The target is a bacterial RelE/ParE family toxin of a type II toxin-antitoxin system.

Target sequence: MVQVHISRPAEADLEHIFAVSLERWGEDGRARYLALVKAAFHAIASDPKGPTTRDRSALLAGTRSLHLRHVPGDHRVRDPVHVIFYRAGRASVEIVRVLHERMDPGDHLPRPSSRRRARRR

Starting nanobody, numbered sequentially along the chain: EVQLVESGGGLVQPGRSLTLSCAASGFKIFPSSVGWYRQAPGKQRELVAAISGGKITYADSVKGRFTISRDNAKNSIYLQMNSLRPEDTALYYCAAINLLIDQTYWGQGTQVTVSS

The two are predicted to dock like this:
């Protein structure tokens, strides 16, 4: 199983998700949703290209996604609504974003090559 | 980059009080579990107090004497230590645990010495 890294934007996404979960469903609901997300990270780390994941290269090269509704097991979360976007390497997986299913991922994923300083010489 | 920086340790007499502080930078401490651990010479590191999802846990040896708190605005956690005893002498560590990836971040520790 490969190592999982959470990007700074994904960390902010998760902070917001769990704050909302606590407000709406209390500590028990937040804990169940956290356990579901943890299970999703384990599934991605175990099989990054597994059958429940989607290729998202059209949005950003090397990117895949896993919808929380497809995480196996009895996590006792009714109707999870978030999608994990990630990039898999040989030794690690980077969690790029965790977005609500109604969001347009094209508006929220980092753009390739737009930050190259060398191009201004 | 993630940093935890403890402060407030020192030498105090038995029965006195001390407040430890831990300032976090480079991450948000929610949804992380946060807490204080201690290690006396020749002993294993042990949990002193933790906050996880609004639940607070204390080691039996410190219940009623120690109080953990968190100030989200300052991204900091605190340990109020009252009625200190010589057996509380230890190196005290602040820790944050990202439960989603089972990653623990540690501070460098602050020494508390309780002696006459």
């Amino acid at each position: 199983m490969v190592q999982v890294h959470i990007s700074r934007p994904a960390e902010a996404d998760l902070e917001h998700i769990f704050a909302v979960s606590l407000e709406r469903w209390g500590e028990d609901g937040r804990a169940r949703y956290l356990a579901l997300v943890k299970a999703a990270f384990h599934a991605i780390a175990s099989d990054p290209k597994g059958p429940t994941t989607r290729d998202r290269s059209a949005l950003l090269a090397g990117t895949r996604s896993l919808h929380l509704r497809h995480v196996p097991g009895d996590h006792r979360v009714r109707d999870p609504v978030h999608v994990i976007f990630y990039r898999a390497g040989r030794a690690s997986v980077e969690i790029v974003r965790v977005l609500h299913e109604r969001m347009d991922p094209g508006d929220h994923l980092p753009r390739p090559s737009s930050r190259r300083r060398a191009r201004r010489r | 980059e993630v940093q935890l920086v403890e402060s407030g340790g020192g030498l105090v007499q038995p029965g006195r009080s001390l407040t430890l502080s831990c300032a976090a930078s480079g991450f948000k401490i929610f949804p992380s579990s946060v807490g204080w651990y201690r290690q006396a010479p020749g002993k294993q590191r042990e949990l002193v107090a933790a906050i996880s999802g609004g639940k607070i846990t204390y080691a039996d040896s410190v219940k009623g004497r120690f109080t953990i708190s968190r100030d989200n605005a300052k991204n900091s956690i605190y340990l109020q230590m009252n009625s200190l005893r010589p057996e509380d002498t230890a190196l005290y560590y602040c820790a944050a645990i990202n439960l989603l990836i089972d990653q623990t971040y540690w501070g460098q520790g602050t020494q508390v010495t309780v002696s006459s």

Every structure and binding outcome described here is computed, and none has been measured.

The first step combines F27N in the nanobody's CDR1 loop with L100F in its CDR3 loop, and it scores below the starting design. One loop gives up an aromatic ring while the other gains one. Neither design can be placed reliably on the target, so no contact explains the difference, and the start remains the incumbent.

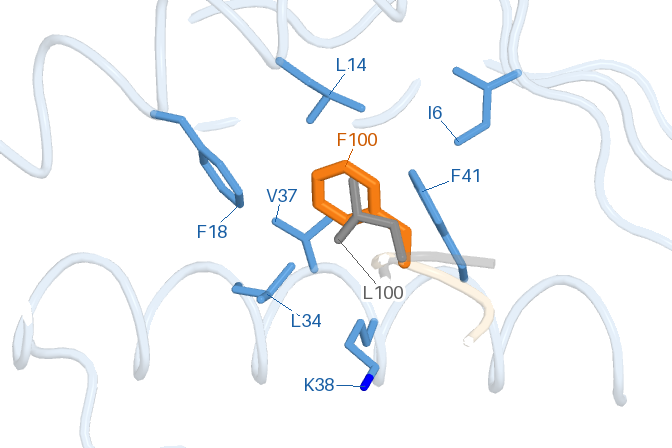
L100F is shown with the old side chain in gray, the new one in orange, and target residues, including I6, L34 and F41, in blue. In every panel, a dashed line is a polar contact in that particular model; the text counts only contacts that most of the models share.

Step 2 pairs G26S in CDR1 with L100I, and the calculation disfavors the result. Serine restricts the backbone more than glycine does, and isoleucine moves leucine's branch closer to the main chain. With the binding mode still unresolved, neither effect can be tied to the loss.

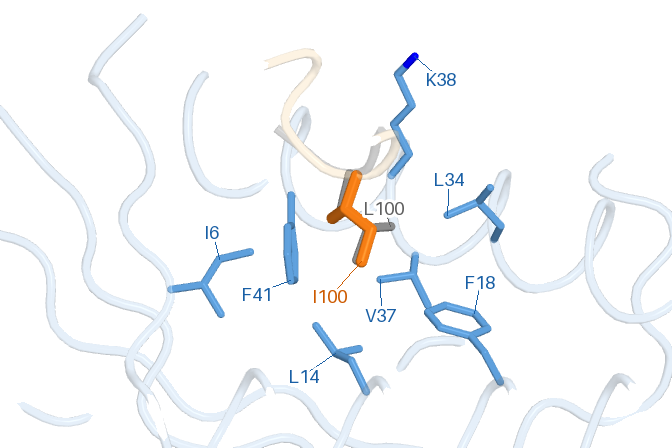
L100I is drawn among target residues I6, L14, L34 and V37.

In step 3, the CDR1 mutations F30R and P31V give a variant predicted to bind worse. A charged side chain replaces a hydrophobic ring, and the neighboring backbone loses the constraint of proline, but there is again no dependable complex to interpret.

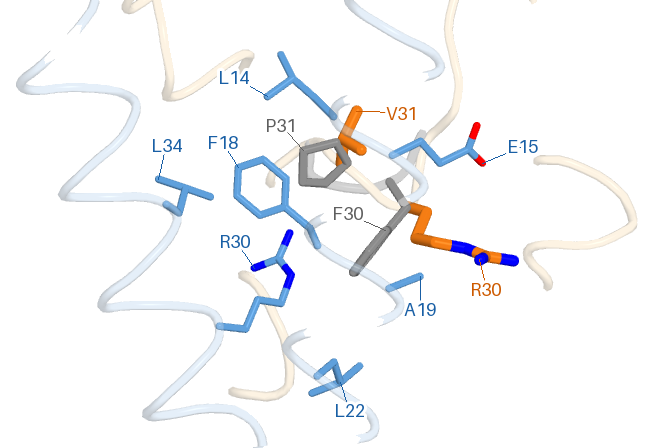
F30R and P31V appear with the target's L14, E15, F18 and L34.

Step 4 introduces G26D, G53E in CDR2, and L100V, a combination that is inferior by the score. Two glycines become acidic and the CDR3 leucine is shortened. The nanobody's placement stays uncertain, leaving the cause open.

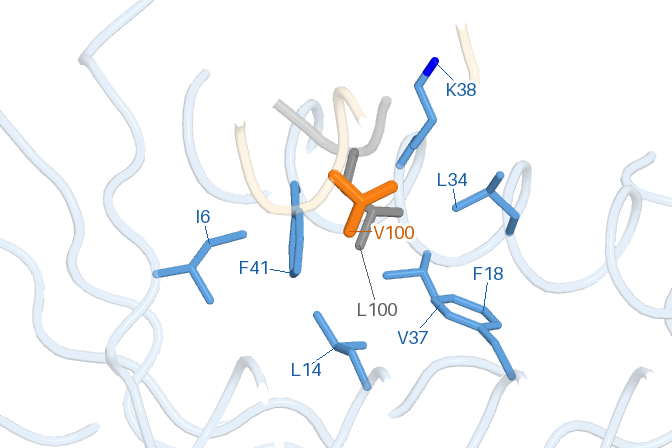
L100V is shown with target residues I6, L34, V37 and F41.

With K28D and F30Y in CDR1 and L100W in CDR3, step 5 scores below the incumbent. These mutations reverse a charge, add a hydroxyl to a ring and install the largest side chain, without producing a trustworthy model of the interface.

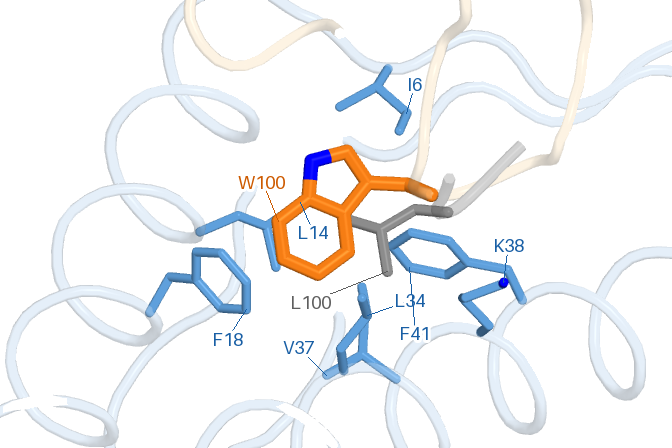
L100W is drawn alongside the target's L14, F18, L34 and K38.

Step 6 makes K28R and S33A, both in CDR1, and is favored by the calculation, becoming the new incumbent. An interface can now be described. Nanobody R28 lies against the target's helical residues E11 and E15, forming a backbone hydrogen bond to the first and a salt bridge with the second. A33 has no consistent partner on the target. Arginine's broad guanidinium group may suit this acidic patch better than lysine's amine, although an indirect contribution from S33A cannot be excluded.

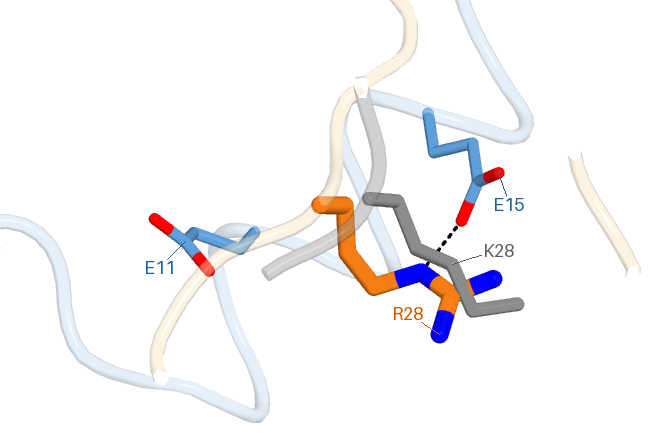
K28R is shown beside target residues E11 and E15.

Step 7 adds S52D in CDR2 with N98H and Q103K in CDR3, and it scores far above the incumbent, so all three are carried forward. Whereas N98 only grazes target I6, H98 rests against target E11 and hydrogen-bonds to it. D52 loses the serine's faint contact with target E27, and position 103 has no stable contact before or after. Elsewhere, nanobody P31 settles against target R30 and nanobody L99 against target L34, while the backbone hydrogen bonds from R28 to target E11 and from G54 to target E27 disappear. The histidine offers the most direct explanation, but its effect is not separated from the others.

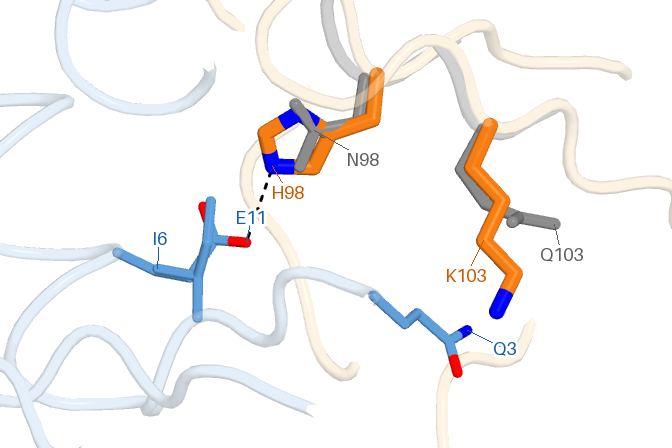
N98H and Q103K appear with the target's Q3, I6 and E11.

In step 8, R28G, P31V and the reversion K103Q yield a design predicted to bind worse. Glycine cannot keep the salt bridge to target E15. Of the proline's target partners F18, R30 and L34, valine retains only F18, and Q103 stays unengaged. Nanobody L100 also loses its packing against target I6. New backbone hydrogen bonds, from nanobody F30 to target R30 and from G54 to target E27, apparently do not compensate.

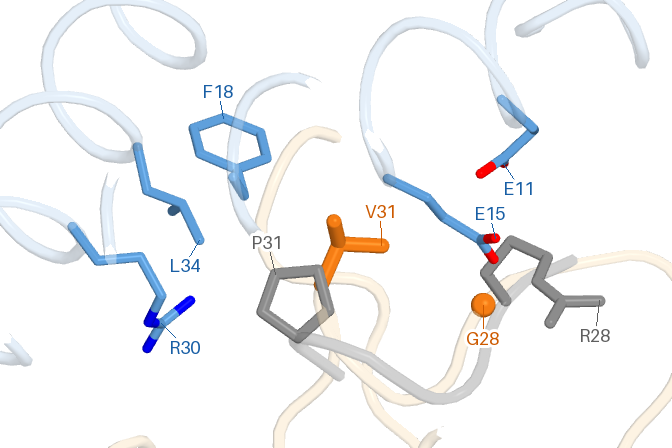
P31V and R28G are drawn with target residues E11, E15, F18, R30 and L34.

Step 9 combines R28G and P31A with T104S in CDR3 and falls far below the incumbent in score. The salt bridge is again removed, and A31 only brushes the target residues against which proline packs. Nanobody F30 gains contact with target E15 but leaves target A19, L22 and R30. Since position 104 has no steady partner in either form, the loss probably arises in CDR1, although this step cannot apportion it.

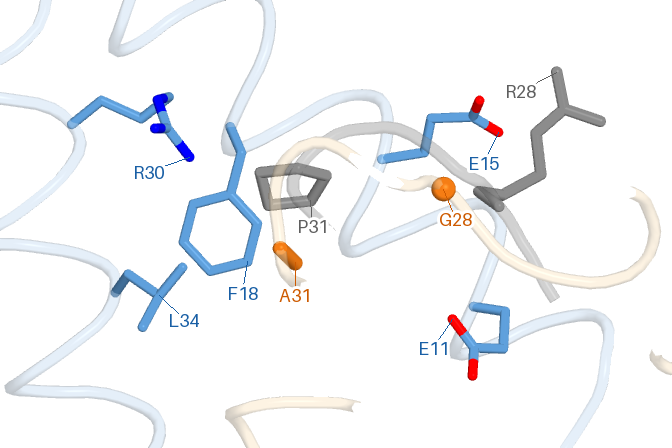
P31A and R28G are shown near the target's E11, E15, F18, R30 and L34.

Step 10 joins P31V to the reversions R28K and H98N, and the calculation strongly disfavors it. The nanobody no longer has a reliable placement. Both residues that engage the target's E11 and E15 have been replaced, which suggests that a positive charge at position 28 is not sufficient in this setting.

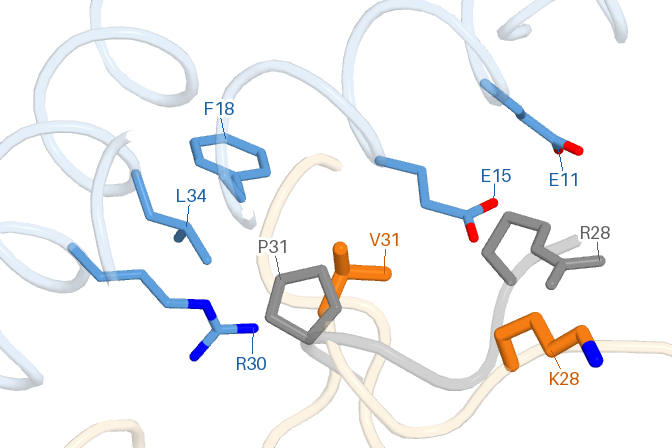
P31V and R28K appear among target residues E11, E15, F18, R30 and L34.

Step 11 makes P31A alone; the variant is predicted to bind better and becomes the incumbent. Alanine gives up proline's packing against target F18, R30 and L34, keeping only light contact with the latter two. Its neighbors adjust: R28 regains its packing and backbone hydrogen bond with target E11, and F30 gains contact with E11 while leaving target A19, L22 and R30. A small residue without proline's ring plausibly lets the loop sit more favorably along the helix. In retrospect, P31A by itself is unlikely to explain the loss in step 9.

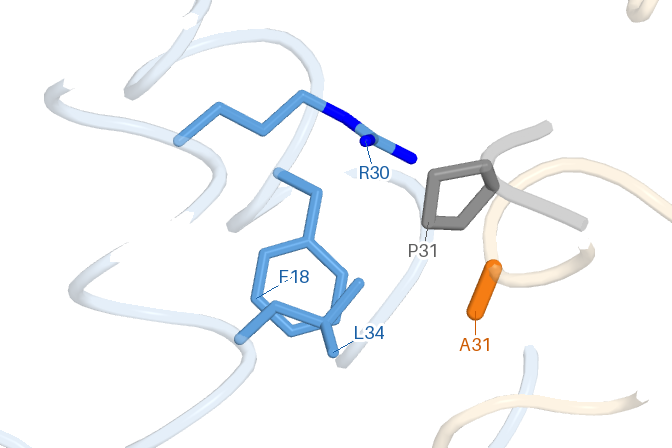
P31A is shown with the target's F18, R30 and L34.

In step 12, F27W and A31L in CDR1 together with I101V in CDR3 prove inferior by the score. W27 remains peripheral, and V101 keeps the isoleucine's contacts with the target's strand residues V4 and I6. L31 packs against target E11, L14 and F18, while nanobody F30 loses E11 and L14. The larger residue may therefore be displacing F30, a cost that new contact between L100 and target L14 does not seem to repay.

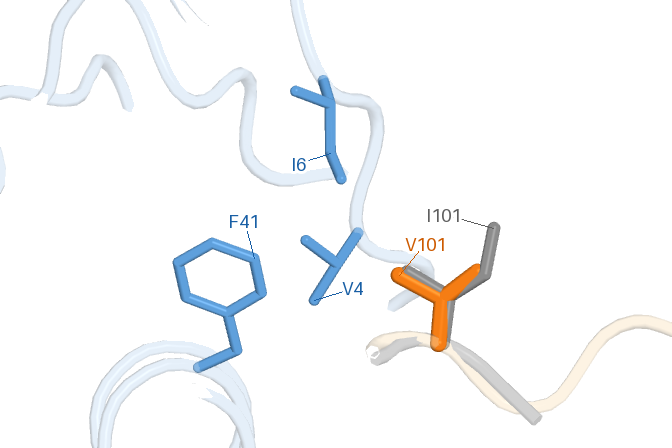
I101V is drawn beside target residues V4, I6 and F41.

Step 13 couples R28G with K103E and scores far below the incumbent. G28 has only a glancing contact with target E11, in place of arginine's packing, backbone hydrogen bond and salt bridge, and nanobody F30 also leaves E11. There are gains: E103, H98 and the L99 backbone hydrogen-bond to target Q3, E11 and K38 respectively, and A31 packs against target F18. That these do not offset the loss points to the importance of R28, though the charge reversal may contribute.

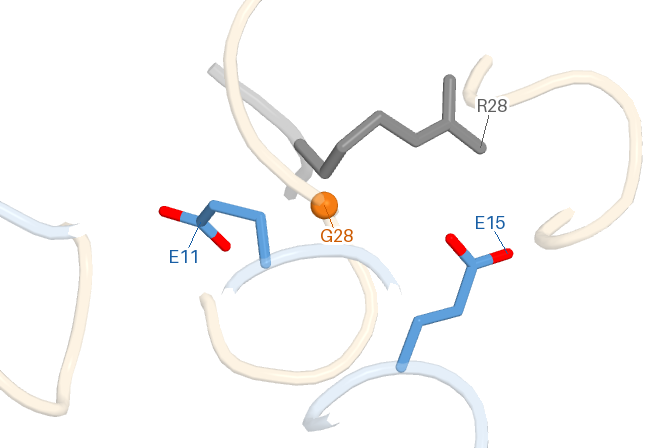
R28G appears with the target's E11 and E15.

With G54E in CDR2 and L100R, step 14 is predicted to bind far worse, and the complex becomes uncertain. In the incumbent, G54 only skims target E27, whereas L100 nestles among target I6, L34, V37, K38 and F41. Arginine would bring a charge into this largely hydrophobic site, next to a lysine, and glutamate would approach the acidic E27. Either mismatch could be responsible.

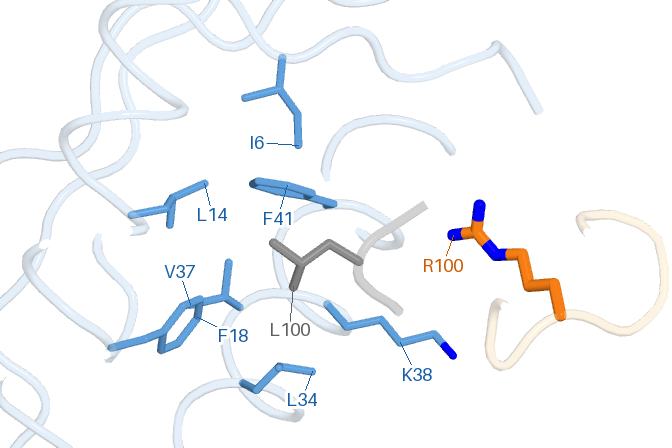
L100R, overlaid on the earlier design's pose, is shown with target residues I6, L34, V37, K38 and F41.

Step 15 introduces A31D in CDR1 with G53R and G54R in CDR2, and it is heavily disfavored by the calculation. No dependable binding mode remains. Aspartate would place a charge near the target's hydrophobic L34. The arginines might seem complementary to target E27, which both glycines lightly touch, but their bulk or reduced backbone freedom may disturb the loop.

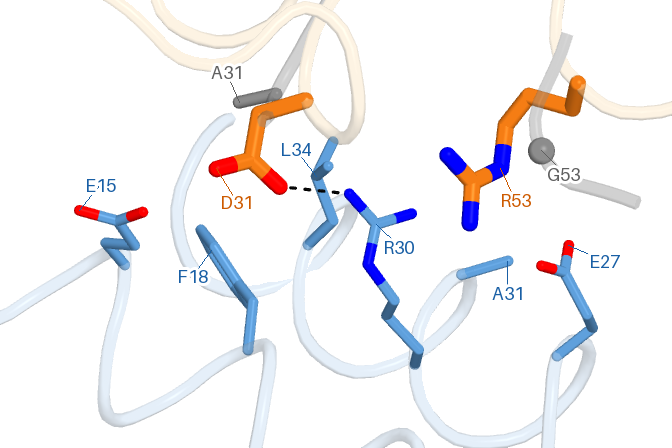
Nanobody mutations A31D and G53R are drawn with the target's F18, E27, R30 and L34.

Step 16 changes CDR3 through L99W, I101Y and K103R, giving a design far inferior by the score. The nanobody shifts on the target. Where L99 is marginal, W99 packs against target I6, L34, K38 and F41, much of the site held by L100. L100 in turn leaves target L34 and V37 for V4 and H42. Y101 trades packing on the target strand for a hydrogen bond to the V4 backbone, R103 loses the lysine's slight contact with target Q3, and R28 loses its hydrogen bond to target E11. The larger aromatics appear to push the loop out of register.

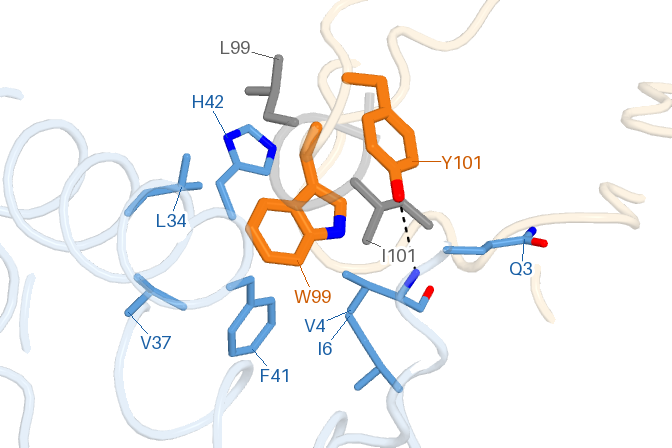
L99W and I101Y appear with target residues V4, I6, L34, F41 and H42.

In step 17, F30N with G54R scores far below the incumbent. F30 ordinarily spreads over target E11, L14, E15 and F18 and makes a backbone hydrogen bond to target R30, but the variant cannot be positioned with confidence. A small polar amide is probably a poor substitute for the ring, although replacing G54 may also be costly.

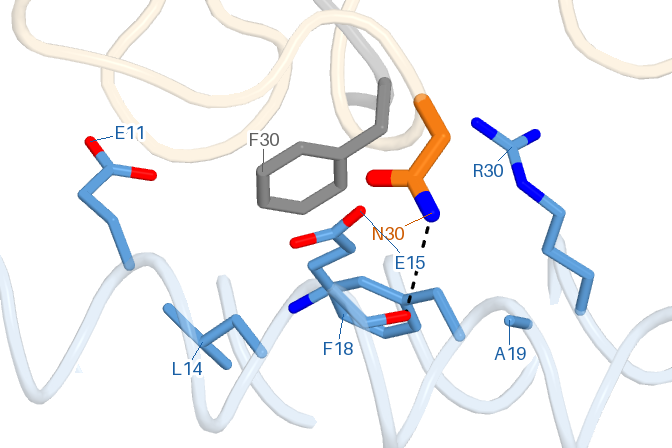
F30N is shown among the target's E11, L14, E15, F18 and R30.

Step 18 pairs R28G with L99D and is predicted to bind much worse, with no reliable complex. The arginine's hold on target E11 and E15 is removed, and an acid replaces a leucine at the edge of target L34 and K38. Any attraction to that lysine is apparently insufficient, but the two effects cannot be disentangled.

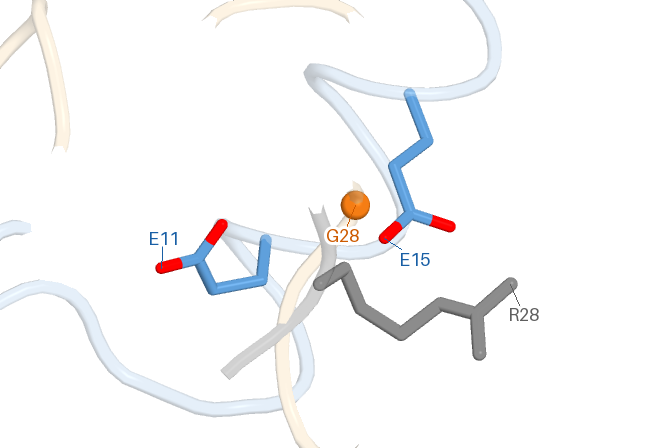
R28G is drawn next to target residues E11 and E15.

The best design overall is that of step 11, which carries K28R, P31A, S33A, S52D, N98H and Q103K. It scores far above the start, and its interface is predicted with confidence.

Final sequence: EVQLVESGGGLVQPGRSLTLSCAASGFRIFASAVGWYRQAPGKQRELVAAIDGGKITYADSVKGRFTISRDNAKNSIYLQMNSLRPEDTALYYCAAIHLLIDKTYWGQGTQVTVSS

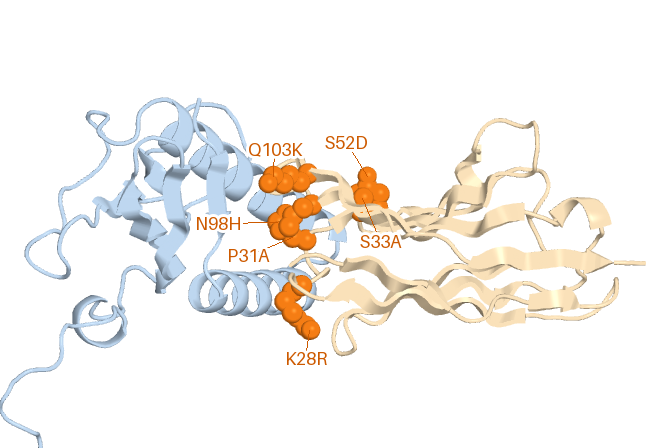
The final complex is shown with the target in pale blue, the nanobody in pale orange, and the side chains that differ from the start as orange spheres.

The predictions favor a binder that holds this target through CDR1 and CDR3. In CDR1, arginine at position 28 engages the target's acidic E11 and E15, and phenylalanine at 30 covers the adjoining helical surface around L14 and F18. Alanine at 31 seems to give both room, and it is the only mutation whose benefit is shown in isolation. In CDR3, leucine at 100 occupies the site formed by target I6, L34, V37, K38 and F41, isoleucine at 101 lies against the target strand at V4 and I6, and aspartate at 102, never varied, forms a salt bridge with target K38. Nanobody D52, H98 and K103 are favored as a group, although none is a principal contact in the final model.

The calculation disfavors designs that remove R28 or F30, put larger or charged residues at 31, replace the CDR2 glycines with charged residues, or bring charges or large aromatics into positions 99 to 101. These cautions all come from combined mutations. Taken together, they suggest keeping an arginine at the acidic patch, an aromatic ring on the helix with a small neighbor, and medium-sized aliphatic side chains between the target's helix and strand.